The target, a secreted protein from Streptomyces: MNIRRALQGFAAATSVAAVSLLGASPASAYPKWVEVGSTNSNWHCGTTIHHPASNNVNMRMCIVMNASREAQAVLVVVNHASVAVKIEAPGIYTTWGAGGYCNEYPLAPGAQRACFTNTWPLDCSQDTTYAVEYLKMNGSSGPVSNRVTTPC

The starting design, an 87-residue minibinder: MIEKVLELVKREARSGEVVVSPEYEEELKEALSKLIDEIDNEDVRYVFKKVIIRDIIEAVKEGEYDDVLDFLRSELNDYLKYKVRRV

Modelled complex:
């Protein structure tokens, strides 16, 4: 067993395993990077920062909430460099039980992609809702995170 | 700091004990907490203390020692090497 997935599975596996069991949101927990169009008021994004290995690779962690008090984390990566970079999200960790990961992917120059967790009910016992990741880019890891006041 | 956590996991693997003692569990939790305190990101420290410590403890209780050692040596170690450049 791959311990990286198993450990992420214990923290994120309620969310990842729940996605598999529920079947309702497998697209949000797919281990692949997807295109992102325009966002809306449901998206609560943290500061866009650059990856420490490249000033031309930007990333931001978003928490996307719906009216049913459910949320997913979305890690958005933009490659402003003139060459492709390999990106991987080994494990997006959250405080409410959502989780996800995205496999290694060659992000073309100028491209934007996002890694989505499953959607899961917010934990209203917590004042603050957090999502974190270490984005791996060409083998180099860099942290990105966000927090929002839990809307309960 | 990571060497202490690695040795605690290896010590438990060598012990052959069926059940993880409460004293060992507390020692491992404390060592993990101190290790996570070295991560140079406030949000990551908070989430990892809440989530990763639990997952490592559960993995050790399940006898997944090699998997825990692999995680510590690869992923967690990489996160510990990252430093925010400060002026």
């Amino acid at each position: 067993m791959n311990i990286r997935r198993a450990l992420q599975g214990f923290a994120a596996a309620t969310s990842v395993a729940a996605v598999s069991l529920l079947g309702a949101s497998p697209a949000s927990a797919y281990p692949k990077w997807v295109e992102v169009g325009s966002t809306n008021s449901n998206w609560h994004c943290g500061t866009t920062i650059h990856h420490p290995a490249s000033n031309n690779v930007n990333m931001r962690m978003c928490i996307v909430m719906n009216a049913s008090r459910e949320a997913q984390a979305v890690l958005v990566v933009v490659n402003h460099a003139s060459v492709a970079v390999k990106i991987e999200a080994p494990g997006i960790y959250t405080t409410w039980g959502a989780g996800g990961y995205c496999n290694e992917y060659p992000l073309a120059p100028g491209a934007q992609r996002a890694c989505f967790t499953n959607t899961w009910p917010l934990d209203c016992s917590q004042d603050t809702t957090y999502a974190v990741e270490y984005l791996k880019m060409n083998g180099s890891s860099g942290p990105v995170s966000n927090r929002v006041t839990t809307p309960c | 700091m990571i060497e202490k956590v690695l040795e605690l996991v290896k010590r438990e693997a060598r012990s052959g004990e069926v059940v993880v003692s409460p004293e060992y569990e507390e020692e491992l939790k404390e060592a993990l907490s101190k290790l996570i305190d070295e991560i140079d990101n406030e949000d990551v420290r908070y989430v990892f203390k809440k989530v990763i410590i639990r997952d490592i403890i559960e993995a050790v209780k399940e006898g997944e020692y090699d998997d825990v050692l692999d995680f510590l040596r690869s992923e967690l170690n990489d996160y510990l090497k990252y430093k925010v450049r400060r002026v």

In the starting model, binder helix 3 lay across a target surface formed by Tyr93, Thr95 and the strand residues Tyr130, Val132, Tyr134, Pro143, Ser145 and Arg147. Helix 4 also reached target Tyr134, and both helices met the target's N-terminal segment. All structures and outcomes here are a model's predictions, plausible but never checked by experiment. Each candidate was built from, and compared with, the best design so far, called the parent sequence.

The first candidate combined E42R and R54V in helix 3. Binder Glu42 had formed a salt bridge with target Arg147, while Arg54 only grazed target Ala11. It ranked far lower, and the model could not place the binder reliably. Repulsion between the new arginine and Arg147 is plausible, though R54V may have contributed.

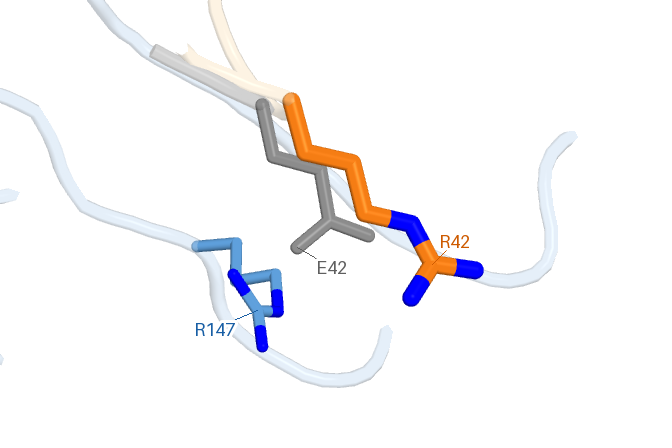
E42R beside target Arg147, with the old side chain gray, the new one orange and the target blue. In every panel, a dashed line is a polar contact in that particular model; the description keeps to bonds found in a majority of the models.

Next came D43N and Y79L. Binder Asp43 had rested against target Tyr130, hydrogen-bonded to Ser145 and paired with Arg147, while Tyr79 in helix 4 touched target Tyr134. The pair was predicted to impair binding severely. No dependable pose emerged, perhaps because asparagine keeps aspartate's shape but lacks its charge.

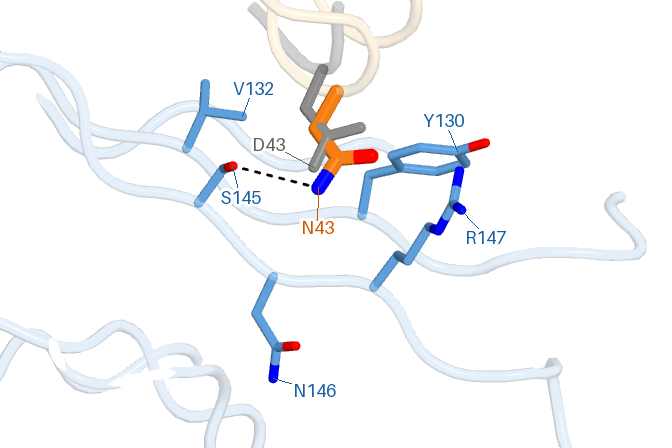
D43N with target Tyr130, Ser145 and Arg147.

N41L and V68L replaced a loop asparagine lying against target Pro143 and a helix 4 valine brushing target Ile3. Expected affinity fell sharply, and the binding position became uncertain. Asparagine often caps the start of a helix, so leucine may have unsettled helix 3.

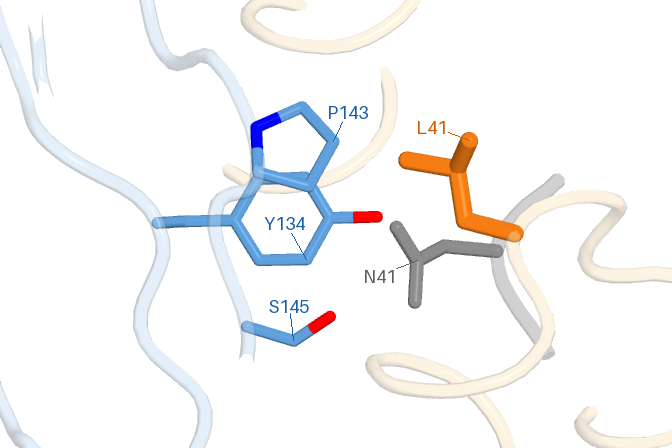
N41L, overlaid on the parent's pose, near target Tyr134, Pro143 and Ser145.

Another candidate paired N41L with V44A, shortening a binder valine that had sat against target Val132 and Tyr134. By the model, it was much less likely to bind and had no clear pose. Alanine would cover less of that hydrophobic patch, but N41L alone might account for the result.

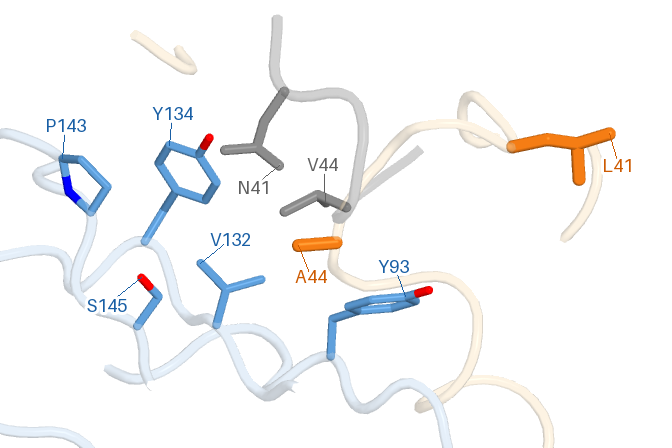
V44A and N41L with target Val132, Tyr134 and Pro143.

I52W and R54Q changed helix 3 where Ile52 met target Tyr93 and Arg54 skimmed target Ala11. This candidate ranked lower. The tryptophan reached target Phe10 as well as Tyr93, but the binder shifted, its Gln54 made no lasting contact, and its Ile56 left target Leu7. The larger ring may have been hard to accommodate.

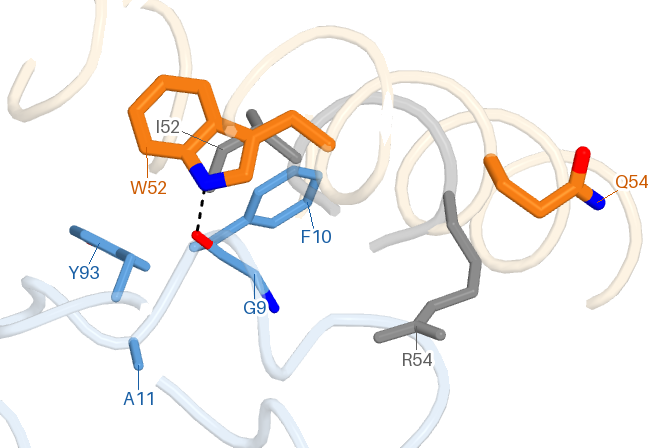
I52W and R54Q near target Phe10, Ala11 and Tyr93.

Y46R replaced a helix 3 tyrosine lying on target Thr95 and Tyr130, alongside E64D at a loop position without steady target contact. The substitutions were predicted to destabilize the complex, and no reliable arrangement was found. A positive charge may be unwelcome so near target Arg147.

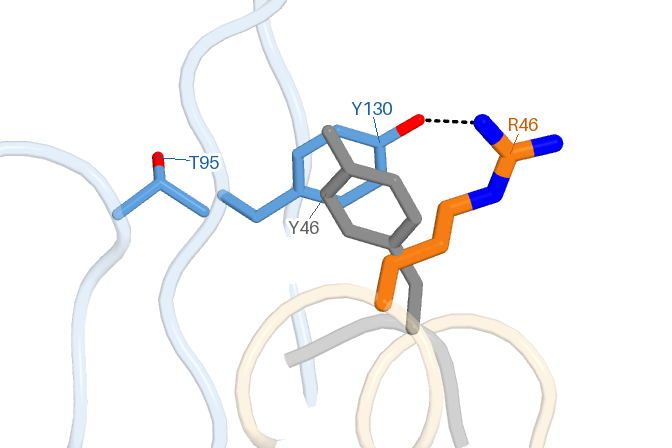
Y46R with target Thr95 and Tyr130.

F48Y and K50S altered binder Phe48, which leaned on target Tyr93, and Lys50, which lightly touched target Thr95 and Gln126. Predicted binding was essentially unchanged. The new tyrosine met target Val132 instead, the serine made no steady contact, and binder Ile56 lost target Leu7. One aromatic contact apparently stood in for another.

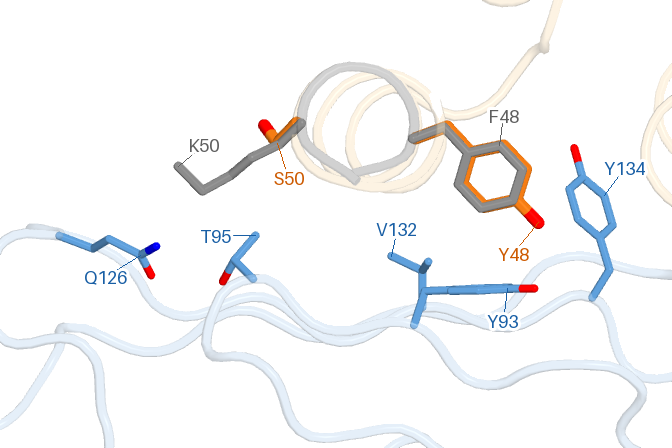
F48Y and K50S among target Tyr93, Thr95, Gln126 and Val132.

Y46E and K50D put acids in place of the binder tyrosine on target Thr95 and Tyr130 and the lysine one turn along. The candidate ranked far below the parent sequence, with no trustworthy pose. Lost ring packing and repulsion between neighboring acids are both possible reasons.

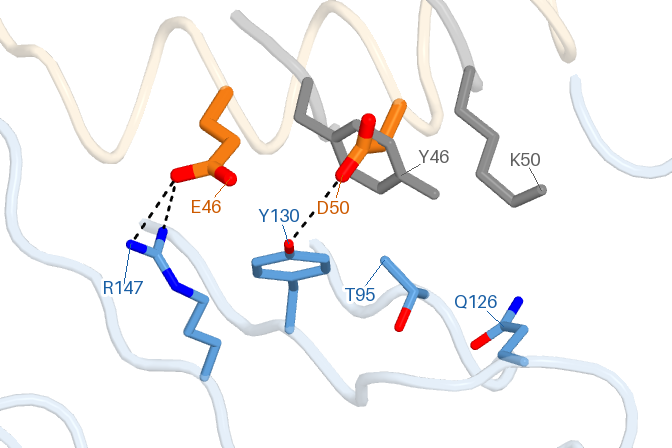
Y46E and K50D with target Thr95, Gln126, Tyr130 and Arg147.

E42D and E75P changed binder glutamates that had formed salt bridges with target Arg147 and Arg4, respectively. The ranking hardly moved. Neither new residue held a target contact, the pose shifted, and binder Ile56 came off target Leu7. Those bridges therefore seemed dispensable, suggesting that the earlier E42R candidate suffered from more than a missing bridge.

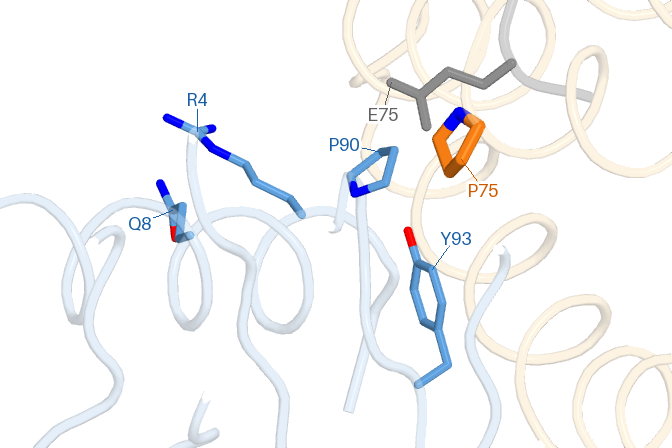
E75P near target Arg4, Pro90 and Tyr93.

Y46V came with E58K, replacing the binder ring on target Thr95 and Tyr130 and a helix 3 glutamate at the edge of target Phe10. Expected affinity stayed about level. Valine kept the Tyr130 contact and binder Lys50 took over Thr95, which may have compensated. Binder Lys58 had no steady partner, and Ile56 lost target Leu7.

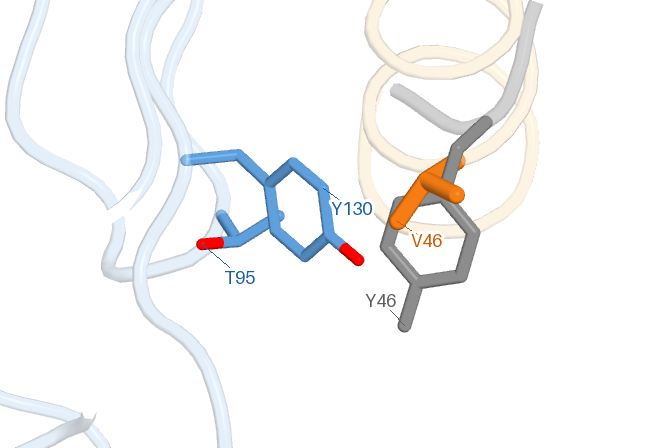
Y46V beside target Thr95 and Tyr130.

D43K and E75K reversed the binder charges paired with target Arg147 and Arg4. The model predicted a strongly destabilized complex and could not settle on a pose. Since position 75 had tolerated proline, lysine facing Arg147 was the likelier cause.

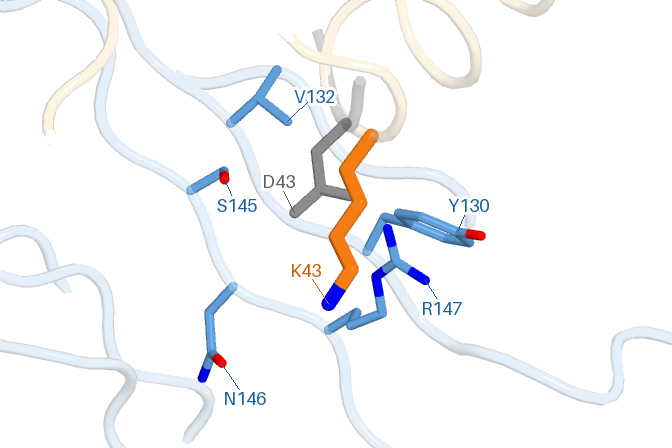
D43K, overlaid on the parent's pose, with target Tyr130, Ser145 and Arg147.

Y46K and D67E replaced the binder tyrosine on target Thr95 and Tyr130 and a helix 4 aspartate against target Ile3. They were expected to reduce affinity. Lys46 still touched Tyr130, but Glu67 only grazed target Ile3 and Ala6, and binder Ile56 lost target Leu7. Binder Val47 gained target Thr94, while Lys50 gained target Thr95 and a salt bridge to Asp123. These additions apparently did not offset the lost packing or the positive charge at position 46.

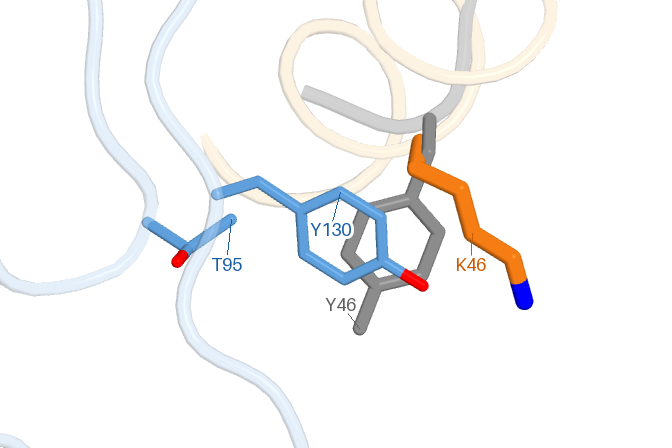
Y46K next to target Thr95 and Tyr130.

In helix 4, E75D shortened the partner of target Arg4, and D78I replaced an aspartate just reaching target Ser141. This candidate was less likely to bind, by the model. Asp75 kept the salt bridge and Ile78 settled against target Tyr134, so the contacts did not explain the decline.

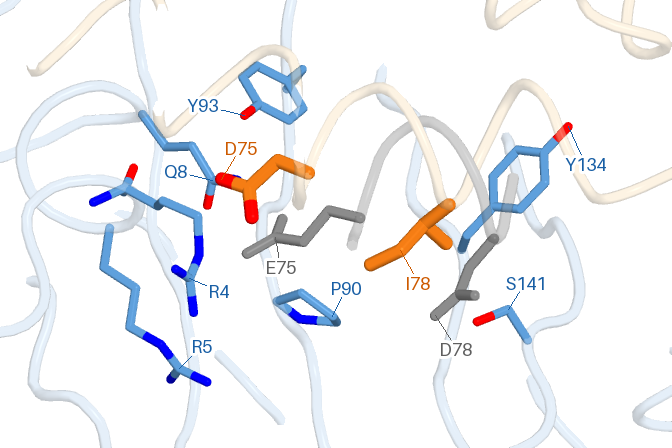
E75D and D78I with target Arg4, Tyr134 and Ser141.

R14E changed a helix 1 residue with no steady target contact, and D55N a helix 3 aspartate lying against target Leu7 and Phe10. The candidate ranked higher and became the parent sequence. Binder Asn55 stayed against Leu7 and hydrogen-bonded to its backbone, while Glu14 remained unengaged. A neutral amide that can donate a hydrogen bond plausibly suited these hydrophobic surroundings better than an acid, although neither substitution was tested alone.

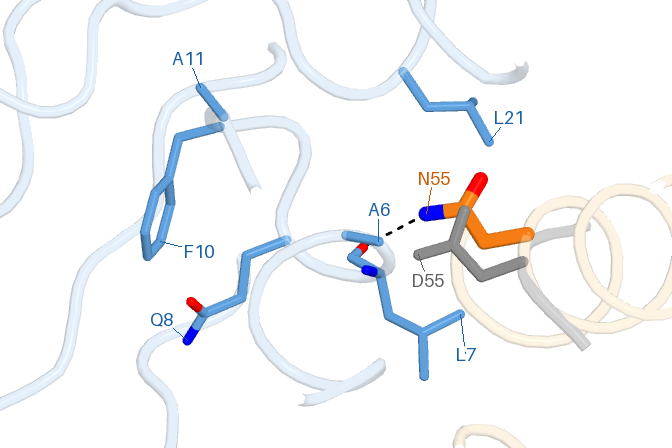
D55N among target Leu7, Phe10 and Leu21.

D43G and Y46H then replaced the binder aspartate engaging target Tyr130, Ser145 and Arg147 and the tyrosine on target Thr95 and Tyr130. Binding was predicted to be greatly impaired, and the binder had no well-defined position. Glycine cannot supply the aspartate's interactions and may also have loosened the helix.

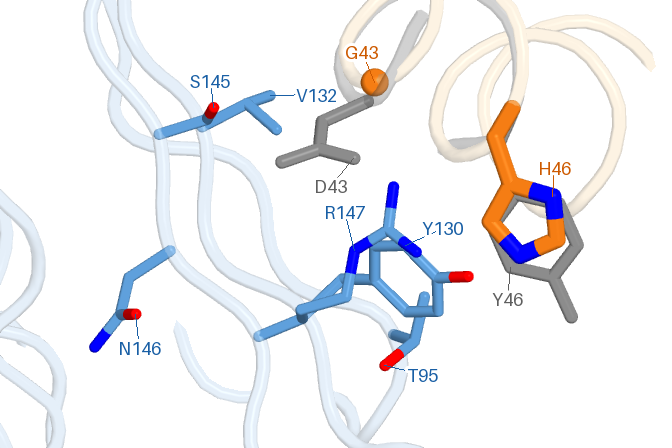
D43G and Y46H, overlaid on the parent's pose, with target Thr95, Tyr130, Ser145 and Arg147.

E75Q and Y79M both lay in helix 4. In this parent, Glu75 paired with target Arg4, touched Pro90 and hydrogen-bonded to Tyr93, while binder Tyr79 rested on target Tyr134. The pair was predicted to improve binding, and both substitutions were carried forward. Gln75 traded the salt bridge for a hydrogen bond to the Pro90 backbone and kept the other contacts. Met79 stayed on Tyr134, and binder Val47 gained target Thr94. An amide bonding to backbone may again have helped, but methionine could share the credit.

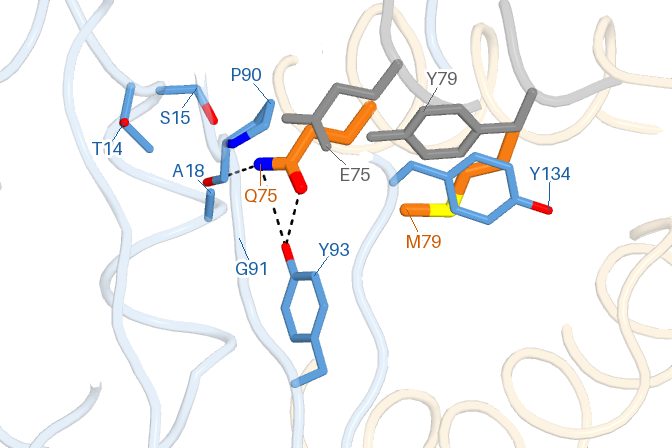
E75Q and Y79M near target Pro90, Tyr93 and Tyr134.

D43E lengthened the binder acid at target Tyr130, Ser145 and Arg147, while F48L removed the ring against target Tyr93. The candidate ranked lower. Both new residues kept those partners, binder Ile52 gained target Leu21, and binder Tyr46 lost target Thr95. The longer acid may have nudged the helix, or leucine may have fitted less well.

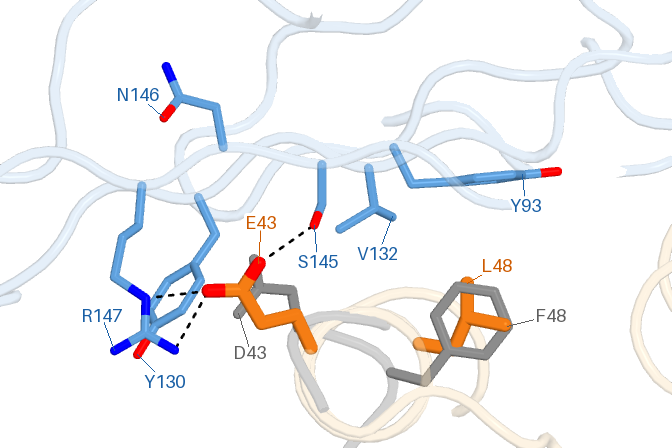
D43E and F48L with target Tyr93, Tyr130, Ser145 and Arg147.

The best design carried R14E, D55N, E75Q and Y79M, ranked far above the start and had a confidently predicted interface: MIEKVLELVKREAESGEVVVSPEYEEELKEALSKLIDEIDNEDVRYVFKKVIIRNIIEAVKEGEYDDVLDFLRSQLNDMLKYKVRRV

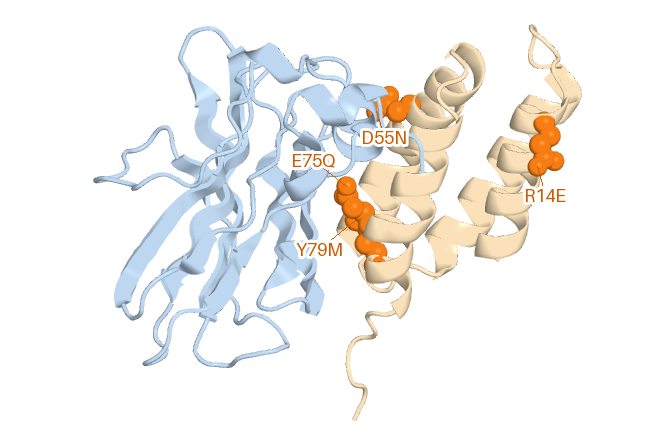
The final complex, with the target pale blue, the binder pale orange and the substituted side chains as orange spheres.

Overall, the predictions favored a binder anchored by helix 3, with a short acid at position 43 facing target Ser145 and Arg147. Every candidate that replaced Asp43 or Asn41 ranked lower, although each carried a second substitution. Beside this anchor, hydrophobic binder residues at 44, 46, 47, 48 and 52 covered target Tyr93, Thr95, Tyr130, Val132 and Tyr134. Valine appeared acceptable at 46, as did tyrosine at 48.

Farther along, the model favored neutral amides at binder positions 55 and 75, within reach of target backbone, with Met79 and Tyr82 on target Tyr134 and Asp78 paired with target Lys136. In the final model, binder Asn55, Ile56 and Phe71 met target Leu21 rather than Leu7, so their exact partner was less certain.

The predictions argued against charged residues at binder position 46, positive charges facing target Arg147 and leucine at 41, and more tentatively against tryptophan at 52. They favored keeping the aspartate anchor and its hydrophobic neighbors intact while refining the contacts around them.